# Substitutions in an antibody Fv against ThiS

The target is the sulfur carrier protein ThiS from Thiomicrorhabdus.

Target sequence: MNIIVNQQTLSFEHKVNMPKVIEEGKFIPPYAVLLNDEFLPKSQYQDTWLKENDKVEIVGAIQGG

Starting Fv: VH: EVQLVQSGAEVKKPGSSVKVSCKASGGSFSKYVISWVRQAPGQGLEWMGGIIPLVGITAYAQKFQGRVTITADESTSTAYMELSSLRSEDTAVYYCARAANYDDLLDIWGQGTLVTVSS VL: NFMLTQPHSVSESPGKTVTISCTRSSGSIGSLVIYWYQQRPGSAPTTVIYRNTQRPSGVPDRFSGSIDSSSNSASLTISGLKTEDEADYYCQSVDIDTEAIVFGGGTKLTVL

In silico complex, binder last:
Amino acid sequence: MNIIVNQQTLSFEHKVNMPKVIEEGKFIPPYAVLLNDEFLPKSQYQDTWLKENDKVEIVGAIQGG
Amino acid sequence: EVQLVQSGAEVKKPGSSVKVSCKASGGSFSKYVISWVRQAPGQGLEWMGGIIPLVGITAYAQKFQGRVTITADESTSTAYMELSSLRSEDTAVYYCARAANYDDLLDIWGQGTLVTVSS
Amino acid sequence: NFMLTQPHSVSESPGKTVTISCTRSSGSIGSLVIYWYQQRPGSAPTTVIYRNTQRPSGVPDRFSGSIDSSSNSASLTISGLKTEDEADYYCQSVDIDTEAIVFGGGTKLTVL
């Protein structure tokens, strides 16, 4: 399964939810998440399962390298 | 092309507050970090804080914690910085800047707002 | 938290090369991402280097950035100096522990 995260393709062998995508990308709080151009509240991360070519944007106040 | 246009120069008394506006035009505003950076006359750049307007998440430099409040109004594509308990040392040019997408680069800057604090 | 220390001023003749350093006070420079800005009097800063070494469109290739782990510093190098390069230069990074953007103190470049 291919997911687009911050305009980069991440590949997963299994079904993944939003916390797993964030963990794999090693994103550091605080941030906001958009799924397919719609804001995703943190309370919904656990129950949000990704589909092929879903677009995820992680926007942080401070990003770091 | 995105432009950031700031409110005009202000003269303030010590102990008062100032609120500077930063209006974005020509592009996206809500999902980008908007930072505030000041520069005293003849001095360097000093980061004050920033906001993600879409969700209202803020970060503040420790030096300004408790004196600065950064807000945003998505309906007008405008960010605000309010600095309270003004002192003469707060005389500076105050810039807003938009971070690049997914980056800490401040790639779009407002024209700056001079705030003069004098009795 | 940490500071980024720059020389207060540097000067060099047209056509020569100058290097402006940006030294991290504590922790490794290698864990940071460094940005460089140019500021002319009365103007907002503009980007000359991002992500340690990259040039935005429109910035001449005589501007370059580098990282030196042994001196714990980043550097901005300007070769073939021109009089229009006379400006203030700032390095910038982030401190993820304090969630803060950190600027260096700034360097005034004079082209003699």

All structures and binding outcomes described here are computed predictions, not measurements.

## VL V33N

Predicted binding improves with VL V33N (numbering is sequential along each chain). VL Val33, in CDR-L1, rests against Gly65 at the target's C-terminus, whereas asparagine only grazes it. Elsewhere, VH Ile57 gains contact with target Tyr31, and VL Leu32 with target Gly64. A polar amide may suit the exposed backbone of this glycine tail, or the benefit may come from the packing gained elsewhere. The substitution is carried forward.

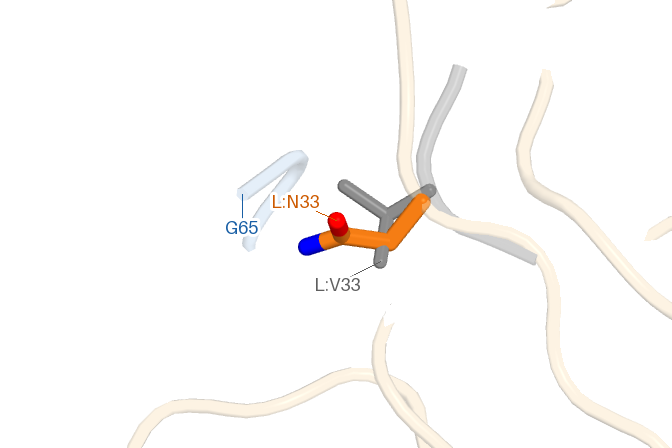
VL V33N beside target Gly65, with the old binder laid onto the new pose, the old side chain gray, the new one orange and the target blue. Dashes in these pictures mark polar contacts in a single prediction; the text counts only contacts that most of the models share.

## VH I57D

Once VH I57D is introduced, the Fv is predicted to be a weaker binder. The CDR-H2 isoleucine lies against target Pro30 and Tyr31, which aspartate scarcely reaches. VH Ile52 takes up those contacts, but it and VH Val33 lose target Ala61, and VH Asp104 loses its hydrogen bond to the backbone of target Gln63. In this sequence context, the added charge appears to unsettle the wider interface, and the variant is set aside.

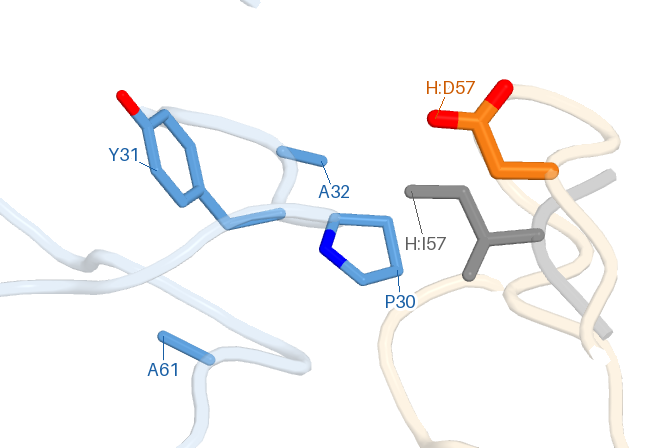
VH I57D with target Pro30, Tyr31, Ala32 and Ala61.

## VL E99I

Computed binding strength is higher for VL E99I than for the best design so far. The CDR-L3 glutamate only brushes target Pro30 and Ile62. Isoleucine settles against Ile62, and nearby VL Ile96 gains contact with target Ile28. These nonpolar target side chains offer a carboxylate no partner, which probably explains why a branched hydrocarbon fits better. VL E99I is kept alongside VL V33N.

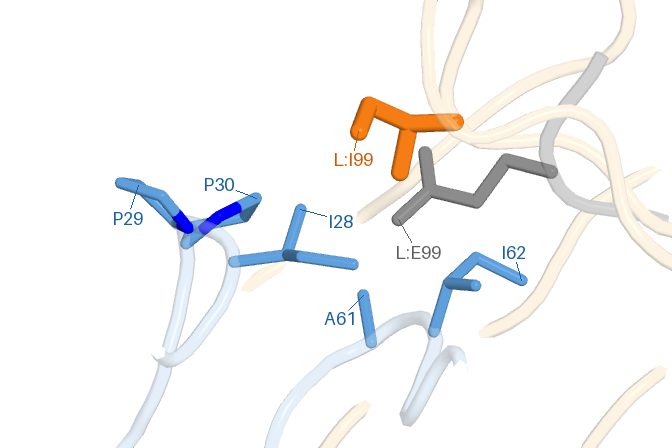
VL E99I with target Ile28, Pro29, Pro30, Ala61 and Ile62.

## VL V94L

In the VL V94L variant, the modelled hold on the target is far weaker. Valine and leucine both contact target Ile62 from CDR-L3, so the contacts do not explain the loss. Possibly the space suits a short, β-branched side chain and admits a longer one only with strain. Valine stays.

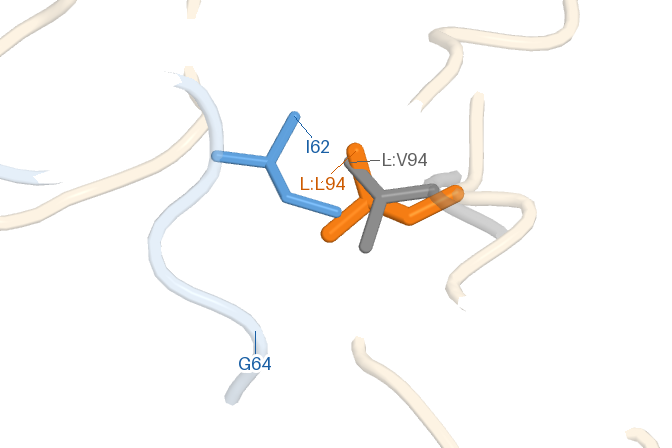
VL V94L with target Ile62 and Gly64.

## VL L32N

Following VL L32N, the Fv is expected to bind about as tightly as the best design so far. Leucine's packing against target Gly64 gives way to a hydrogen bond with that residue's backbone. VL Asn33 gains packing and a main-chain hydrogen bond with target Gly65, and VH Ile52 meets target Val59. The new bonds may only repay the cost of stripping water from polar groups. The substitution is not kept.

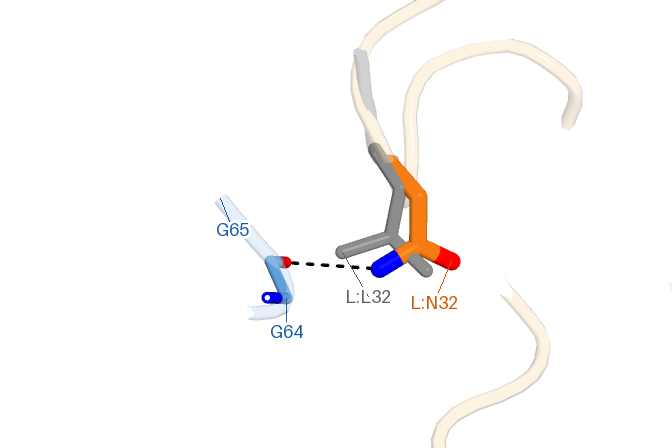
VL L32N with target Gly64 and Gly65.

## VH D104L

The VH D104L variant is predicted to engage the target far less strongly than the best design so far. The CDR-H3 aspartate hydrogen-bonds to the backbone of target Gln63 and Gly64 and lies against Gln63. Leucine's side chain cannot form such bonds and only skims target Gly60 and Ile62. Despite some new packing elsewhere, VH Val33 and VH Ile52 lose target Ala61. The aspartate, which is retained, appears to anchor the target's tail.

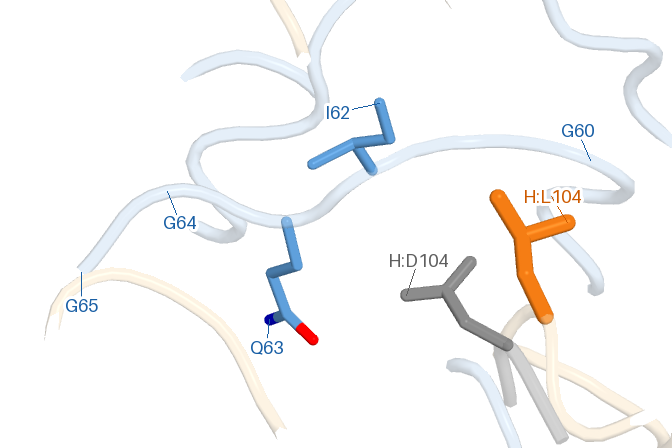
VH D104L with target Gly60 and Ile62 through Gly65.

## VL I101W

Predicted binding worsens sharply with VL I101W. VL Ile101 touches target Ile62 in the starting Fv but has no persistent target contact in the best design so far, and tryptophan makes none either. However, VH Asp104 loses its hold on target Gln63 and Gly64. The bulky indole probably acts indirectly, disturbing the fit between CDR-H3 and the tail. Isoleucine stays.

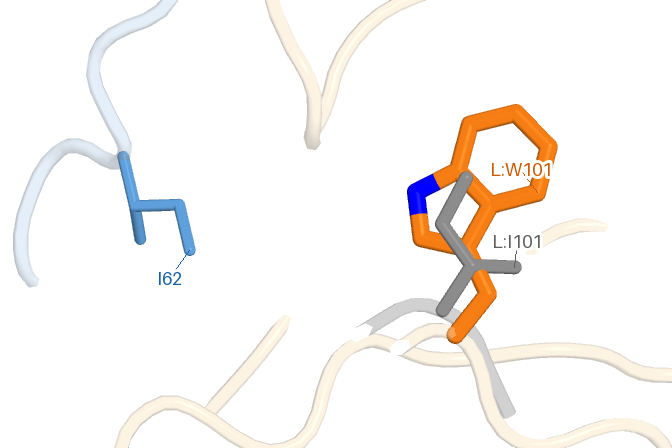
VL I101W with target Ile62.

## VH I57D, added to VL V33N/E99I

Once VH I57D is introduced into this background, the Fv becomes a tighter binder in the prediction. Aspartate keeps isoleucine's contact with target Pro30 but gives up Tyr31. VH Ile52 now lies against both, VH Leu54 gains target Ala32, and the contacts with the tail survive.

The only sequence difference from the earlier I57D variant is VL E99I. Since VL Glu99 also lies near target Pro30, a plausible inference is that the two carboxylates repel, so that removing one makes the other acceptable. VH I57D is carried forward.

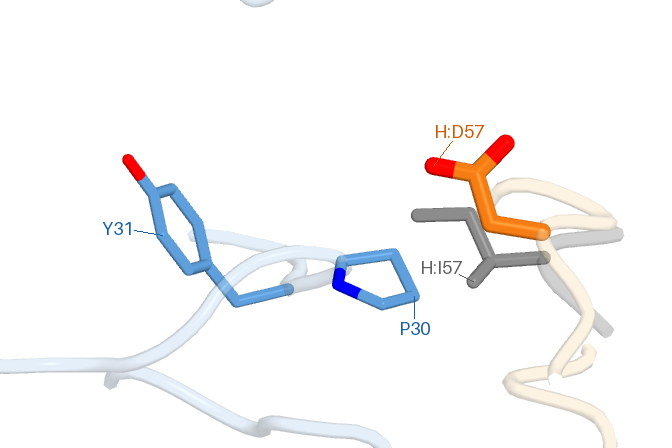
VH I57D with target Pro30 and Tyr31.

## VH D104P

Computed binding strength for VH D104P is far lower than for the best design so far. Proline makes no lasting target contact, forfeiting the hydrogen bonds to target Gln63 and Gly64. Packing against target Ala61 also suffers. As with leucine, the likely cause is a side chain unable to bond to the tail, and the ring may also distort CDR-H3. Aspartate stays.

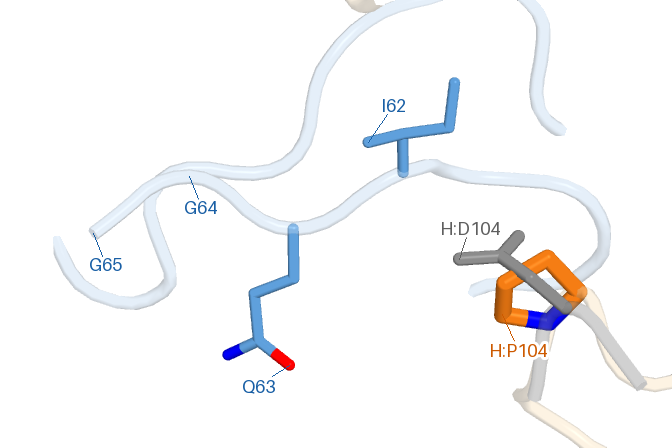
VH D104P with target Ile62, Gln63, Gly64 and Gly65.

## VL V94Y

In the VL V94Y variant, the predicted hold on the target is much weaker. Tyrosine meets target Ile62 as valine does, but VL Ile99 loses that residue. Farther away, VH Leu54 loses target Ala32 and Leu34, although VH Lys31 picks up the latter. Together with VL V94L, this suggests that there is little spare room beside target Ile62. Valine is retained.

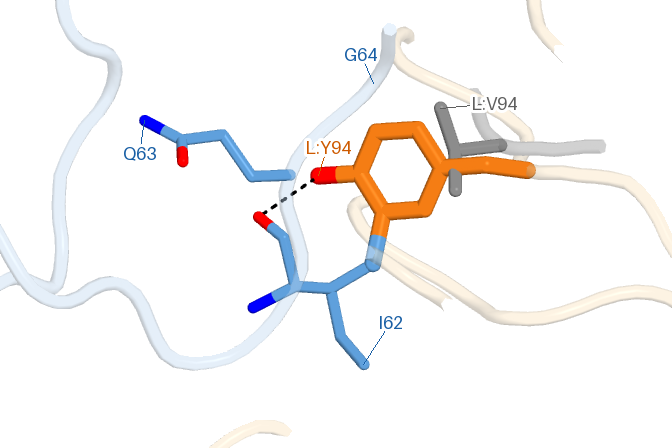
VL V94Y with target Ile62, Gln63 and Gly64.

## VH A59N

Following VH A59N, the Fv is expected to bind less tightly. This CDR-H2 position is peripheral: alanine makes glancing contact with target Ala61, and asparagine with target Pro30. These faint contacts do not account for the decline. Alanine stays.

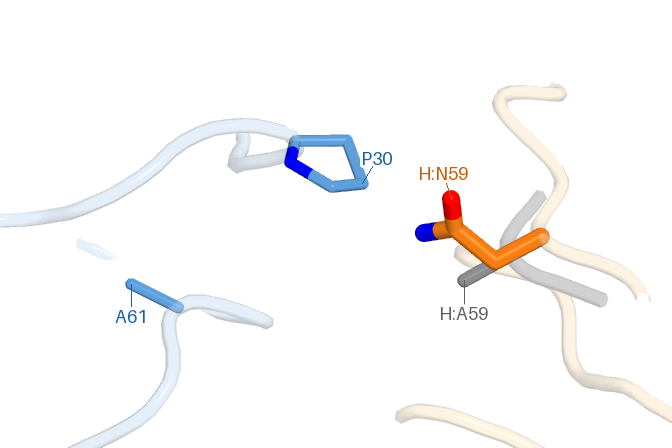
VH A59N with target Pro30 and Ala61.

## VH L54N

The VH L54N variant is computed to engage the target far less strongly than the best design so far. The CDR-H2 leucine covers a hydrophobic patch formed by target Ala32 and Leu34, on a strand, and Phe39, in a loop. With asparagine, no reliable bound arrangement emerges, so new contacts cannot be assigned. A polar amide is presumably poor cover for this surface, and leucine is kept.

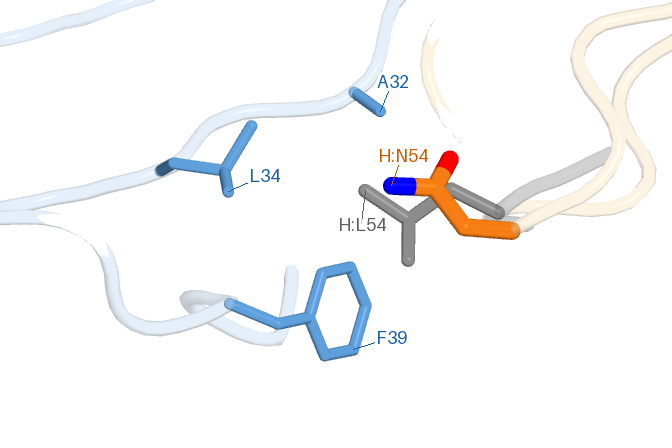
VH L54N laid onto the earlier design's pose, with target Ala32, Leu34 and Phe39.

## VH D104Q

Modelled binding worsens with VH D104Q. In place of aspartate's bonds to target Gln63 and Gly64, glutamine hydrogen-bonds to the backbone of target Ala61 and rests against Ile62. VL Leu32 loses target Gly64, and VH Val33 and VH Ile52 lose target Ala61. Retaining some backbone bonding may explain why the penalty is milder than for leucine or proline, but the longer, neutral side chain holds a different part of the tail. Aspartate remains.

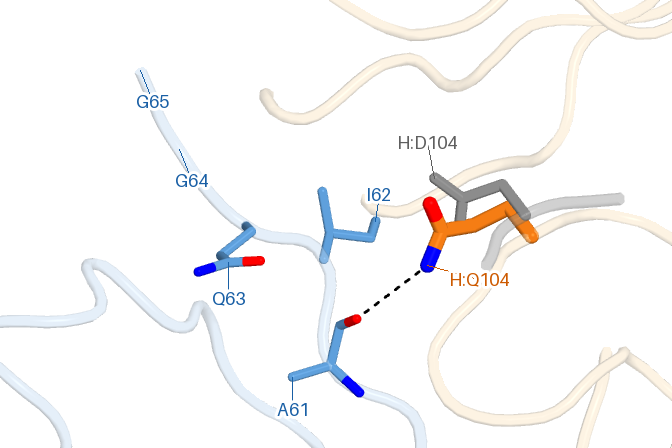
VH D104Q with target Ala61 through Gly65.

## VH V55K

Once VH V55K is introduced, the Fv is predicted to be a far weaker binder. Valine sits beside VH Leu54, against target Ala32 and Phe39. The lysine complex is too uncertain for its contacts to be read. A long, charged side chain is probably costly to bury on this nonpolar patch, and valine stays.

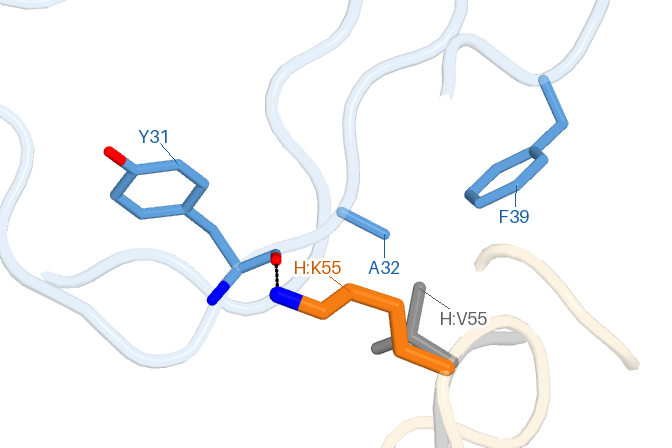
VH V55K with target Tyr31, Ala32 and Phe39.

## VH L54H

Predicted binding strength for VH L54H falls far below that of the best design so far. Whereas leucine fits against target Ala32, Leu34 and Phe39, the histidine variant cannot be placed reliably on the target. Histidine and asparagine differ in size and shape but are both polar, which points to lost hydrophobic packing as the shared cause. Leucine is retained.

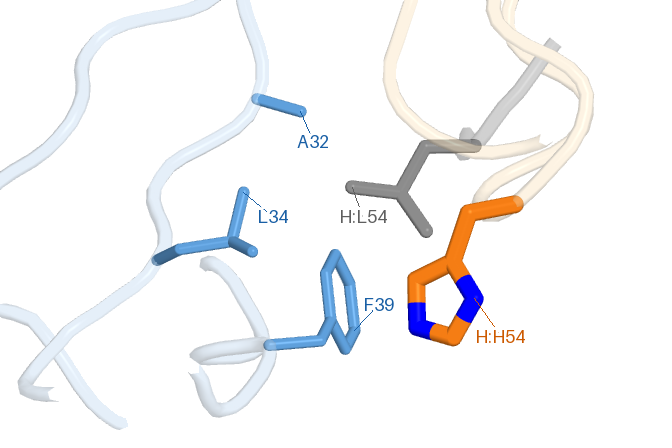
VH L54H with target Ala32, Leu34 and Phe39.

## VL I99Y

In the VL I99Y variant, the computed hold on the target is far weaker. Tyrosine lies against target Ile28 instead of Ile62. Since glutamate also fares worse than isoleucine here, the position seems to reward a compact, nonpolar fit against target Ile62. Isoleucine stays.

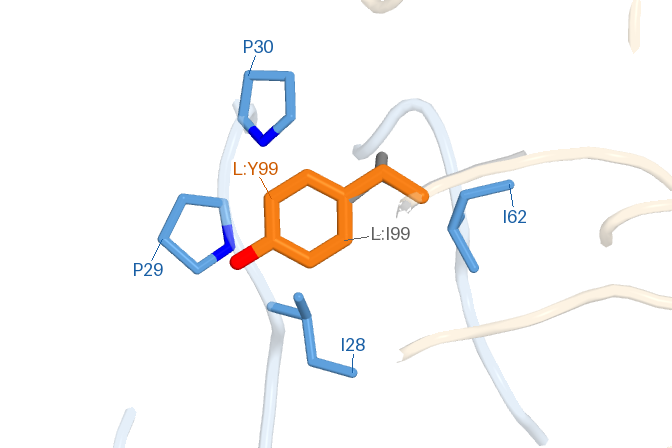
VL I99Y with target Ile28, Pro29, Pro30 and Ile62.

## VL V33N/E99I with VH I57D

The best design overall combines VL V33N/E99I with VH I57D. It is predicted to bind far better than the starting Fv, and its interface is modelled with confidence.

Final Fv: VH: EVQLVQSGAEVKKPGSSVKVSCKASGGSFSKYVISWVRQAPGQGLEWMGGIIPLVGDTAYAQKFQGRVTITADESTSTAYMELSSLRSEDTAVYYCARAANYDDLLDIWGQGTLVTVSS VL: NFMLTQPHSVSESPGKTVTISCTRSSGSIGSLNIYWYQQRPGSAPTTVIYRNTQRPSGVPDRFSGSIDSSSNSASLTISGLKTEDEADYYCQSVDIDTIAIVFGGGTKLTVL

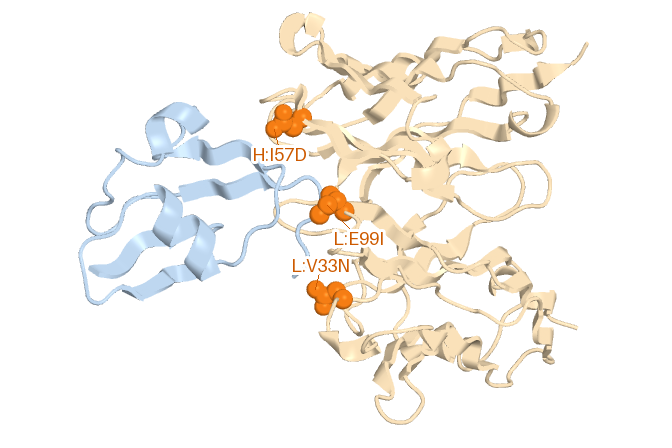
The whole final complex, with the target pale blue, the binder pale orange and the side chains that differ from the start as orange spheres.

## What ThiS asks of a binder

The predictions favor aliphatic side chains over the target's hydrophobic surfaces. VH Leu54 and VH Val55 cover the patch at target Ala32, Leu34 and Phe39, while VH Ile52 spans target Pro30, Tyr31 and Val59 through Ala61. VL Val94 and VL Ile99 meet target Ile62.

Among polar residues, they favor a short hydrogen-bond acceptor, VH Asp104, for the backbone of target Gln63 and Gly64, and asparagine over valine at VL 33. Target Glu57 forms a salt bridge with VH Lys31 and a hydrogen bond with VH Tyr102, although no variant tests either position. Aspartate at VH 57 is favored with isoleucine at VL 99, but not with glutamate there.

The predictions argue against polar or charged side chains at VH 54 and 55, asparagine at VH 59, added bulk at VL 94, 99 and 101, and substitutions that cost VH Asp104 its hold on the target's tail.